User: The target is a bacterial Fis family transcriptional regulator.

Target sequence: MNTQTISLELPGDILLALNESEPDFKQRLKATLAMQLYKLQKLTIGKASQLAGMPRLEFETLLSENNISISNITEEDIDSDIQKLL

Starting antibody Fv, numbered sequentially along each chain: VH: QVQLVQSGAEVKKPGSSVKVSCKASGGNFRKQLFHWVRQAPGQGLEWMGEILGVTGNTDYNQRFKGRVTITADESTSTAYMELSSLRSEDTAVYYCARLRFYRAFGSTNIWGQGTLVTVSS VL: DIVMTQTPLSLSVTPGQPASISCRSSQSLEDAMGINWLHWYLQKPGQSPQLLIYEVSYRASGVPDRFSGSGSGTDFTLKISRVEAEDVGVYYCMQSLEDPPTFGQGTKLEIK

The predicted pose of the binder on its target:
């Protein structure tokens, strides 16, 4: 609901070498981060798919293609996990 | 090379059920997201739902309100779509497809040959 | 559901001439990253649909460069620079921004 903007500076020649539009690069960046945070159990499948900007089953497909195990963690499990970190 | 081969045409009476199969060859069935789309005669395309092979997780178009059940059998690399309580307006060609549109991760667009289901009294 | 509206519903084109098909969505297909989730399919007579263009303007593998797509937001166009006999069929636009994915009603292309 509320969003935050995080700005990153990247070497311009790297962006040119990738030959990707800015929207495509943003998608790759967010999806790659979401997969990693899900793999490390920092986010549930629901929050990770939201970060990736994908419907849940599309994100699960991406995880499967990258050999990342999928579990059925609920929103209740997220609240419990946050309390453990505190 | 991935291919999707569907079961043959069926003729059904109103009120019965139909189960269409979609056998995948090539690629890794577990890592594939399978869609089901139908097309009534002379009409456009209508998405019915999807299943991820490895988890069995599904998502359905609410227009079918629980009449559709999509399953997968990894041991035979086969996805299934079952439509119950058939009506005459369910007469259509039913397609399975493997669809992917995310440029950052490549595109995939592979369709089965279609299965004609005719519902008549 | 997002409603997809195509115009025209039918085209009759002399071989070698251009063709243009419009697709309009009931709401913007642009996501927060600036991607427009609009795709074009061709269904040749007696065949399954095949992807022509994905994400507005990207040709699918094996699609000739006489096919091009453009547009953003709610208005999109498929163009064929020189229609050939093999281009006969029904063209569909499709959105994948929101579930359920939805298709336009189709545009039938014929050779006259």
């Amino acid at each position: 609901m509320n969003t935050q903007t995080i700005s990153l500076e990247l070497p311009g020649d790297i962006l040119l070498a990738l030959n990707e539009s800015e929207p495509d690069f943003k998608q790759r960046l967010k999806a790659t981060l979401a997969m990693q945070l899900y793999k490390l159990q920092k986010l549930t499948i629901g929050k990770a798919s939201q970060l990736a900007g994908m419907p849940r089953l599309e994100f699960e497909t991406l995880l499967s293609e990258n050999n990342i195990s999928i579990s059925n963690i609920t929103e209740e499990d997220i609240d419990s996990d946050i309390q453990k970190l505190l | 090379q991935v291919q999707l081969v569907q079961s043959g045409a069926e003729v059904k009476k109103p009120g019965s059920s139909v189960k269409v199969s979609c056998k995948a060859s090539g690629g890794n069935f577990r890592k594939q997201l399978f869609h089901w789309v139908r097309q009534a005669p002379g009409q456009g395309l209508e998405w019915m739902g999807e299943i991820l092979g490895v988890t069995g997780n599904t998502d359905y178009n609410q227009r079918f309100k629980g009449r559709v059940t999509i399953t997968a059998d990894e041991s035979t690399s086969t996805a299934y779509m079952e439509l119950s309580s058939l009506r005459s307006e369910d007469t259509a060609v039913y397609y399975c497809a493997r669809l992917r549109f995310y440029r950052a991760f490549g595109s995939t667009n592979i369709w089965g040959q279609g299965t004609l289901v005719t519902v008549s009294s | 559901d997002i409603v997809m509206t195509q115009t025209p519903l039918s085209l009759s084109v002399t071989p070698g001439q251009p063709a243009s098909i419009s697709c309009r969505s009931s709401q913007s297909l642009e996501d927060a990253m600036g991607i427009n989730w609009l795709h074009w399919y061709l269904q040749k007579p007696g065949q399954s649909p095949q992807l022509l263009i994905y994400e507005v303007s990207y040709r699918a593998s094996g699609v000739p460069d006489r096919f091009s797509g453009s547009g953003s937001g709610t208005d999109f166009t498929l163009k064929i620079s020189r229609v050939e006999a093999e281009d006969v069929g029904v063209y569909y636009c499709m959105q994948s921004l929101e579930d359920p994915p939805t298709f336009g009603q189709g545009t039938k292309l014929e050779i006259k």

All structures and binding effects here are inferred by computation, not measured. What does light-chain M33F do?

Model: Predicted affinity falls. Light-chain Met33, in CDR-L1, lies against target Lys26, Gln27 and Lys30. A rigid ring may fit less easily in this design, but the mutant cannot be placed reliably enough to tell.

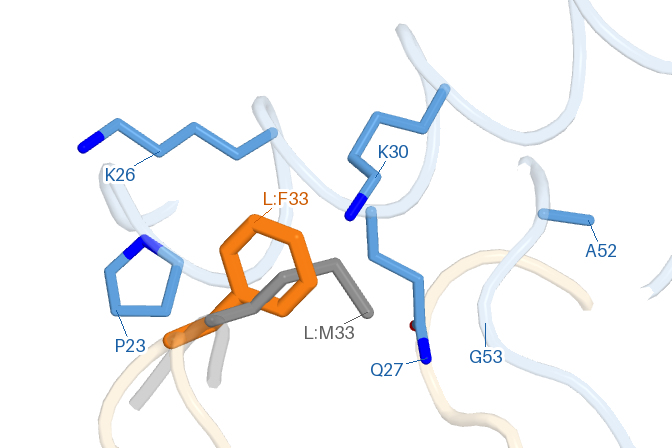
Light-chain M33F beside target Lys26, Gln27 and Lys30, with the old side chain gray, the new one orange and target residues blue. Here and below, any dashes link polar atoms that lie close in one sampled model; the description keeps to bonds found in a majority of the models.

User: What about heavy-chain L33F with light-chain M33E?

Model: This mutant is a far poorer predicted binder. Heavy-chain Leu33, in CDR-H1, rests on target Leu57, Glu58 and Thr61. Phenylalanine could crowd that patch, while glutamate replaces the light-chain methionine's nonpolar surface with charge. The new contacts are uncertain, and neither mutation can be blamed alone.

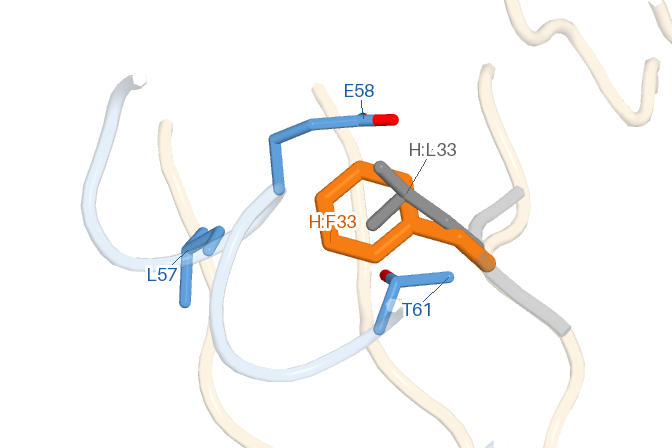
Heavy-chain L33F with target Leu57, Glu58 and Thr61.

User: And heavy-chain R100P with light-chain G34A?

Model: The pair lowers predicted affinity. Heavy-chain Arg100, in CDR-H3, forms a salt bridge with target Glu65 that proline cannot make. Light-chain Gly34 only grazes target Pro23. Both mutations restrict the backbone, though no dependable structure shows whether that matters.

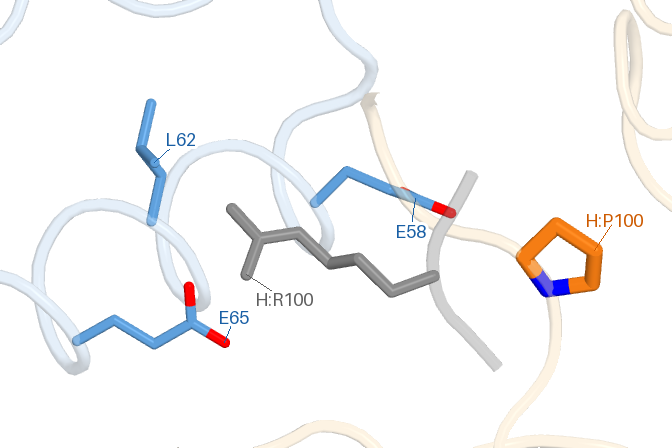
Heavy-chain R100P with target Glu58, Leu62 and Glu65.

User: How does light-chain I35V fare?

Model: Predicted affinity falls sharply. Light-chain Ile35, in CDR-L1, sits against target Pro23 and Gln27. Valine is one carbon smaller, so that reach may matter, although the mutant's binding position is unresolved.

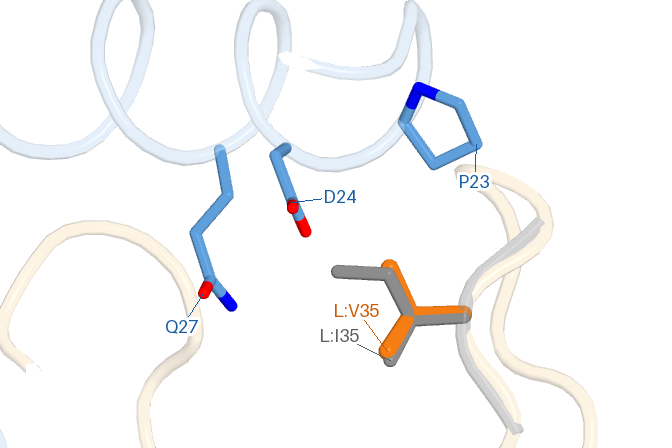
Light-chain I35V, overlaid on the earlier design's pose, with target Pro23, Asp24 and Gln27.

User: What if light-chain M33F is paired with light-chain Y58K?

Model: It is a poorer predicted binder, as with M33F alone. Light-chain Tyr58, in CDR-L2, has no lasting target contact, and the mutant's geometry is too uncertain to reveal a role for lysine.

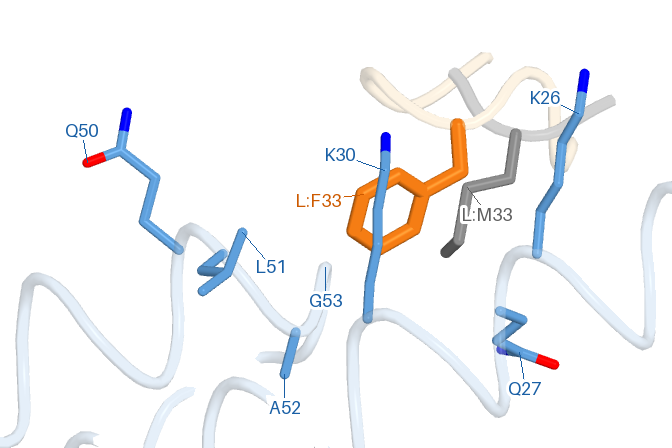
Light-chain M33F with target Lys26, Gln27, Lys30 and Gln50.

User: What about heavy-chain V54L and A104D?

Model: Predicted affinity falls a long way. Heavy-chain Ala104, in CDR-H3, nestles against target Arg28 and makes a backbone hydrogen bond to it. Aspartate might be too large there, or repelled by target Asp24. However, no reliable pose emerges, and heavy-chain Val54, which skims target Ser64 from CDR-H2, changes too.

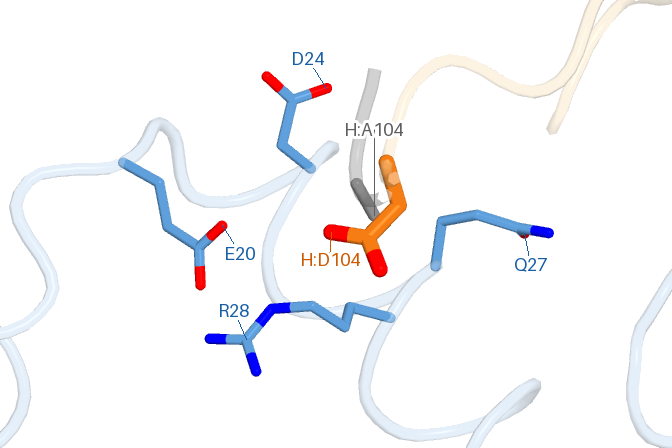
Heavy-chain A104D with target Asp24, Gln27 and Arg28.

User: And heavy-chain V54A with light-chain A32Q?

Model: This is a better predicted binder and becomes the working design. The mutated residues' own contacts do not explain why: heavy-chain Ala54 still only skims target Ser64, and light-chain position 32, in CDR-L1, still has no stable partner. Elsewhere, heavy-chain Arg30 gains a backbone hydrogen bond to target Ser64, and heavy-chain Lys31 and Leu52 meet target Glu65 and Leu57, respectively. Heavy-chain Leu33 leaves target Glu58.

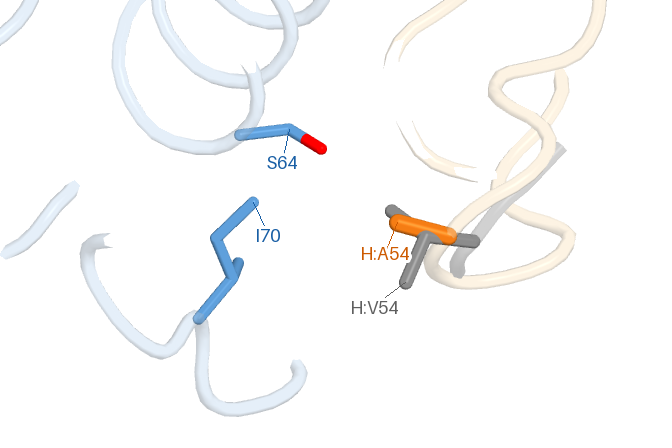
Heavy-chain V54A with target Ser64 and Ile70.

User: What does light-chain W37R do?

Model: Predicted affinity rises, so the mutation is kept. At this framework position, tryptophan leans on target Gln27, whereas arginine hydrogen-bonds to it, which may suit the polar amide better. Light-chain Gln32 also gains a hydrogen bond to target Lys30. Some contacts disappear, including a salt bridge between heavy-chain Arg100 and target Glu58.

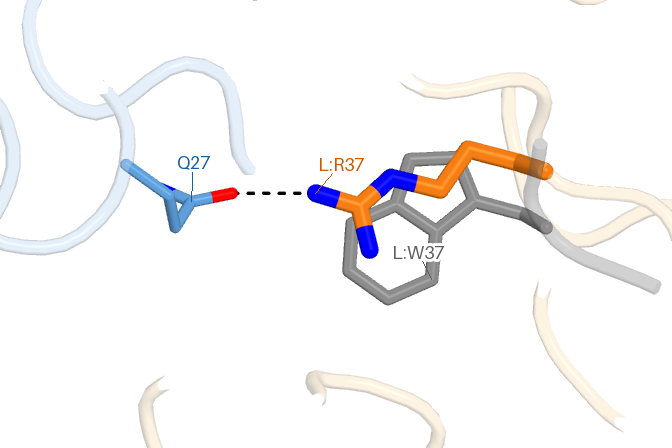
Light-chain W37R with target Gln27.

User: How about light-chain Q32E and R37T?

Model: Together they make a poorer predicted binder. Light-chain Gln32 hydrogen-bonds to target Lys30 and the backbone of target Gln50. Glutamate forms a salt bridge with that lysine but cannot donate the backbone bond. Light-chain Thr37, probably too short, loses the bond to target Gln27. Either loss could contribute.

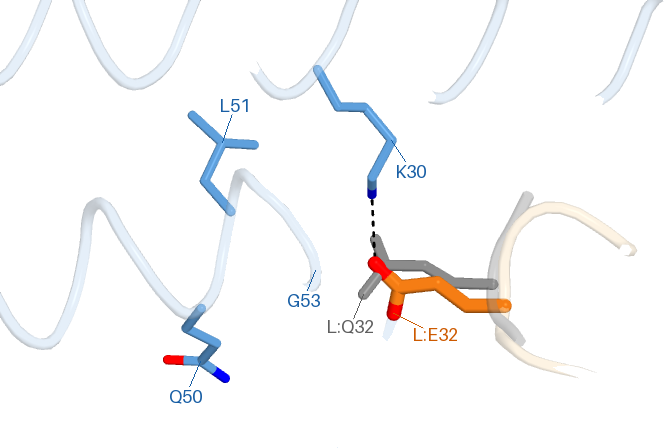
Light-chain Q32E with target Lys30, Gln50 and Gly53.

User: And light-chain M33F with R37K?

Model: Predicted affinity is about level, and the working design stays. Light-chain Phe33 keeps methionine's contacts and adds target Ala52 and Gly53, while light-chain Lys37 loses arginine's bond to target Gln27. The effects may cancel, and the ring evidently can fit in this setting.

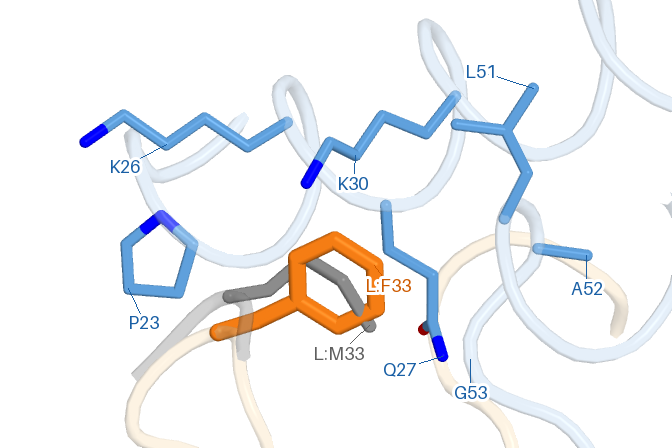
Light-chain M33F with target Lys26, Gln27, Lys30, Ala52 and Gly53.

User: What happens with heavy-chain D59E?

Model: Predicted affinity hardly changes, so the mutation is not kept. In CDR-H2, aspartate just brushes target Leu57, while the longer glutamate settles against it. Heavy-chain Asn57 also gains a hydrogen bond to target Asn72, yet these additions bring no clear benefit.

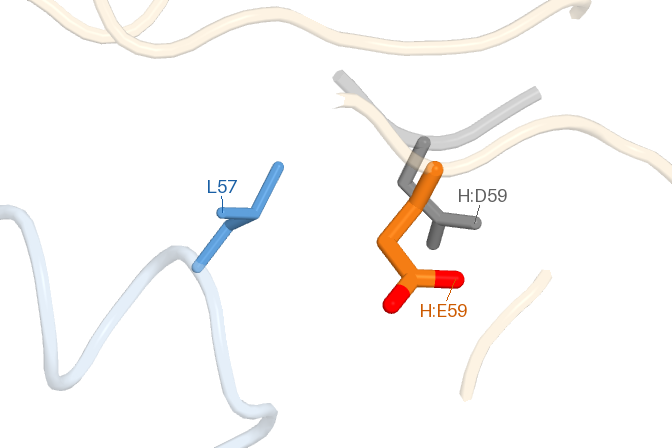
Heavy-chain D59E with target Leu57.

User: What about heavy-chain Y102H with light-chain R37Q?

Model: The mutant is a poorer predicted binder. Heavy-chain Tyr102, in CDR-H3, covers target Met54 and Glu58 and hydrogen-bonds to the latter. Histidine bonds to target Gln27 and Glu58 but gives up that packing. Light-chain Gln37 also loses arginine's hold on target Gln27, so the cause may be shared.

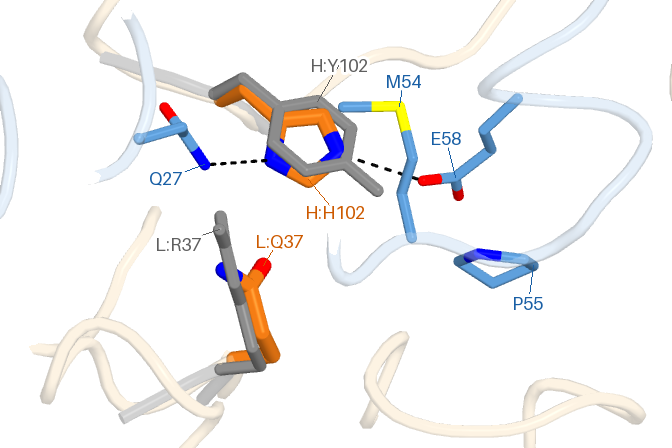
Heavy-chain Y102H and light-chain R37Q with target Gln27, Met54 and Glu58.

User: And heavy-chain G53P with light-chain E55R?

Model: Predicted affinity rises, and both join the working design. Light-chain Glu55, in CDR-L2, puts negative charge near target Asp24, and arginine turns that likely repulsion into a salt bridge. Light-chain Arg37 gains another with target Glu58. Heavy-chain position 53 has no consistent target contact before or after, but proline might stiffen CDR-H2, so the credit cannot be assigned.

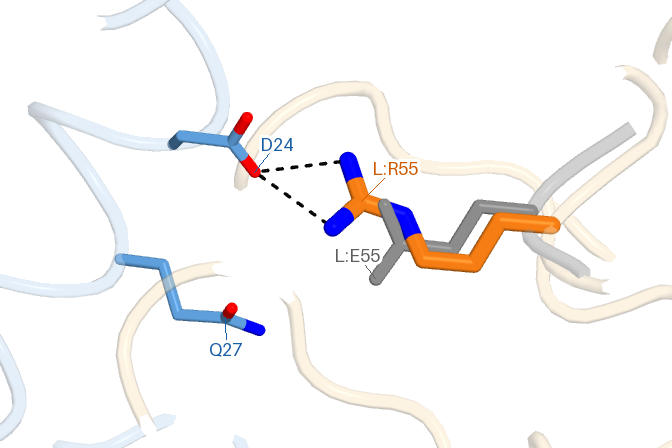
Light-chain E55R with target Asp24 and Gln27.

User: How do heavy-chain A54L and F105R fare?

Model: They give a far poorer predicted binder. Heavy-chain Phe105, in CDR-H3, fits among target Gln27, Arg28, Ala31, Met54 and Leu62. Arginine, probably ill-suited to this partly nonpolar patch, only grazes target Glu65 and Asn66, and heavy-chain Tyr102 loses target Glu58. Heavy-chain Leu54 makes fuller contact with target Ser64, but both mutants carrying it fare badly, so it may share the blame.

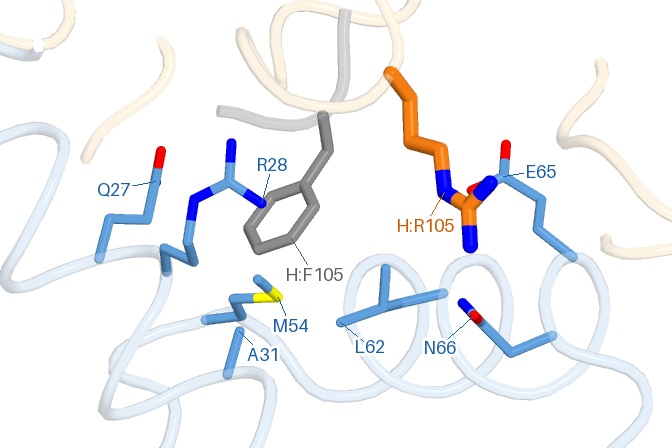
Heavy-chain F105R with target Ala31, Met54, Leu62, Glu65 and Asn66.

User: What about heavy-chain N57R and Y102I?

Model: Predicted affinity falls. Heavy-chain Asn57, in CDR-H2, hydrogen-bonds to target Glu60. Arginine makes a salt bridge there but approaches the like charge of target Arg56. Heavy-chain Ile102 keeps tyrosine's packing partners but cannot hydrogen-bond to target Glu58. Repulsion, the missing bond or both may outweigh the new bridge.

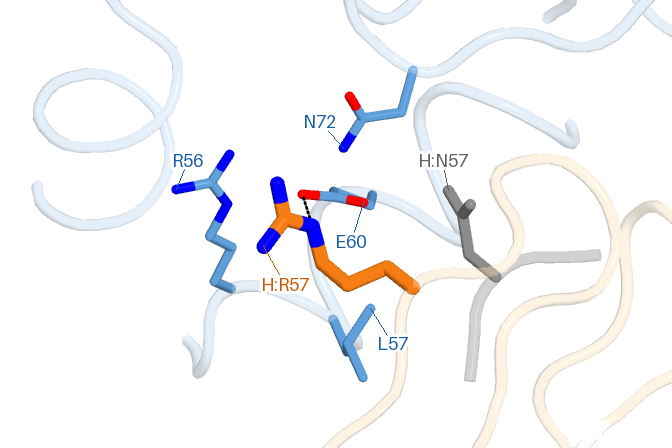
Heavy-chain N57R with target Arg56, Leu57 and Glu60.

User: Which design is best overall, and what does this target want?

Model: The best carries heavy-chain G53P and V54A with light-chain A32Q, W37R and E55R. It is a far better predicted binder than the start, with a confidently modelled interface.

Its sequence: VH: QVQLVQSGAEVKKPGSSVKVSCKASGGNFRKQLFHWVRQAPGQGLEWMGEILPATGNTDYNQRFKGRVTITADESTSTAYMELSSLRSEDTAVYYCARLRFYRAFGSTNIWGQGTLVTVSS VL: DIVMTQTPLSLSVTPGQPASISCRSSQSLEDQMGINRLHWYLQKPGQSPQLLIYRVSYRASGVPDRFSGSGSGTDFTLKISRVEAEDVGVYYCMQSLEDPPTFGQGTKLEIK

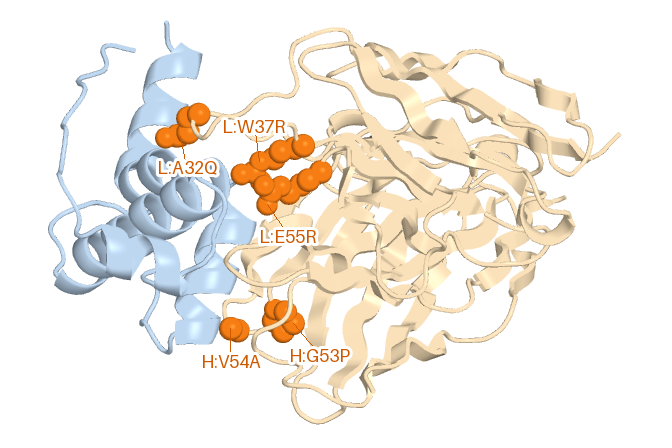
The final complex, with the target pale blue, the binder pale orange and side chains that differ from the start as orange spheres.

The predictions favor an aromatic heavy-chain CDR-H3, with Phe105 against target Ala31, Met54 and Leu62, and Tyr102 both covering and bonding to target Glu58. Small heavy-chain Ala104 suits target Arg28. Aliphatic side chains complete the packing: heavy-chain Leu33 on target Leu57, and light-chain Ile35 and Met33 around target Gln27.

They also favor arginines facing acids: heavy-chain Arg103 and light-chain Arg55 at target Asp24, heavy-chain Arg100 at target Glu65, and light-chain Arg37 at target Glu58. Amides supply hydrogen bonds, light-chain Gln32 to target Lys30 and Gln50, and heavy-chain Asn57 to target Glu60.

The clearest thing to avoid is shortening light-chain Ile35. Paired mutations suggest, less firmly, avoiding charge at heavy-chain positions 104 and 105, leucine at heavy-chain position 54, positive charge near target Arg56, and short or neutral replacements for light-chain Arg37.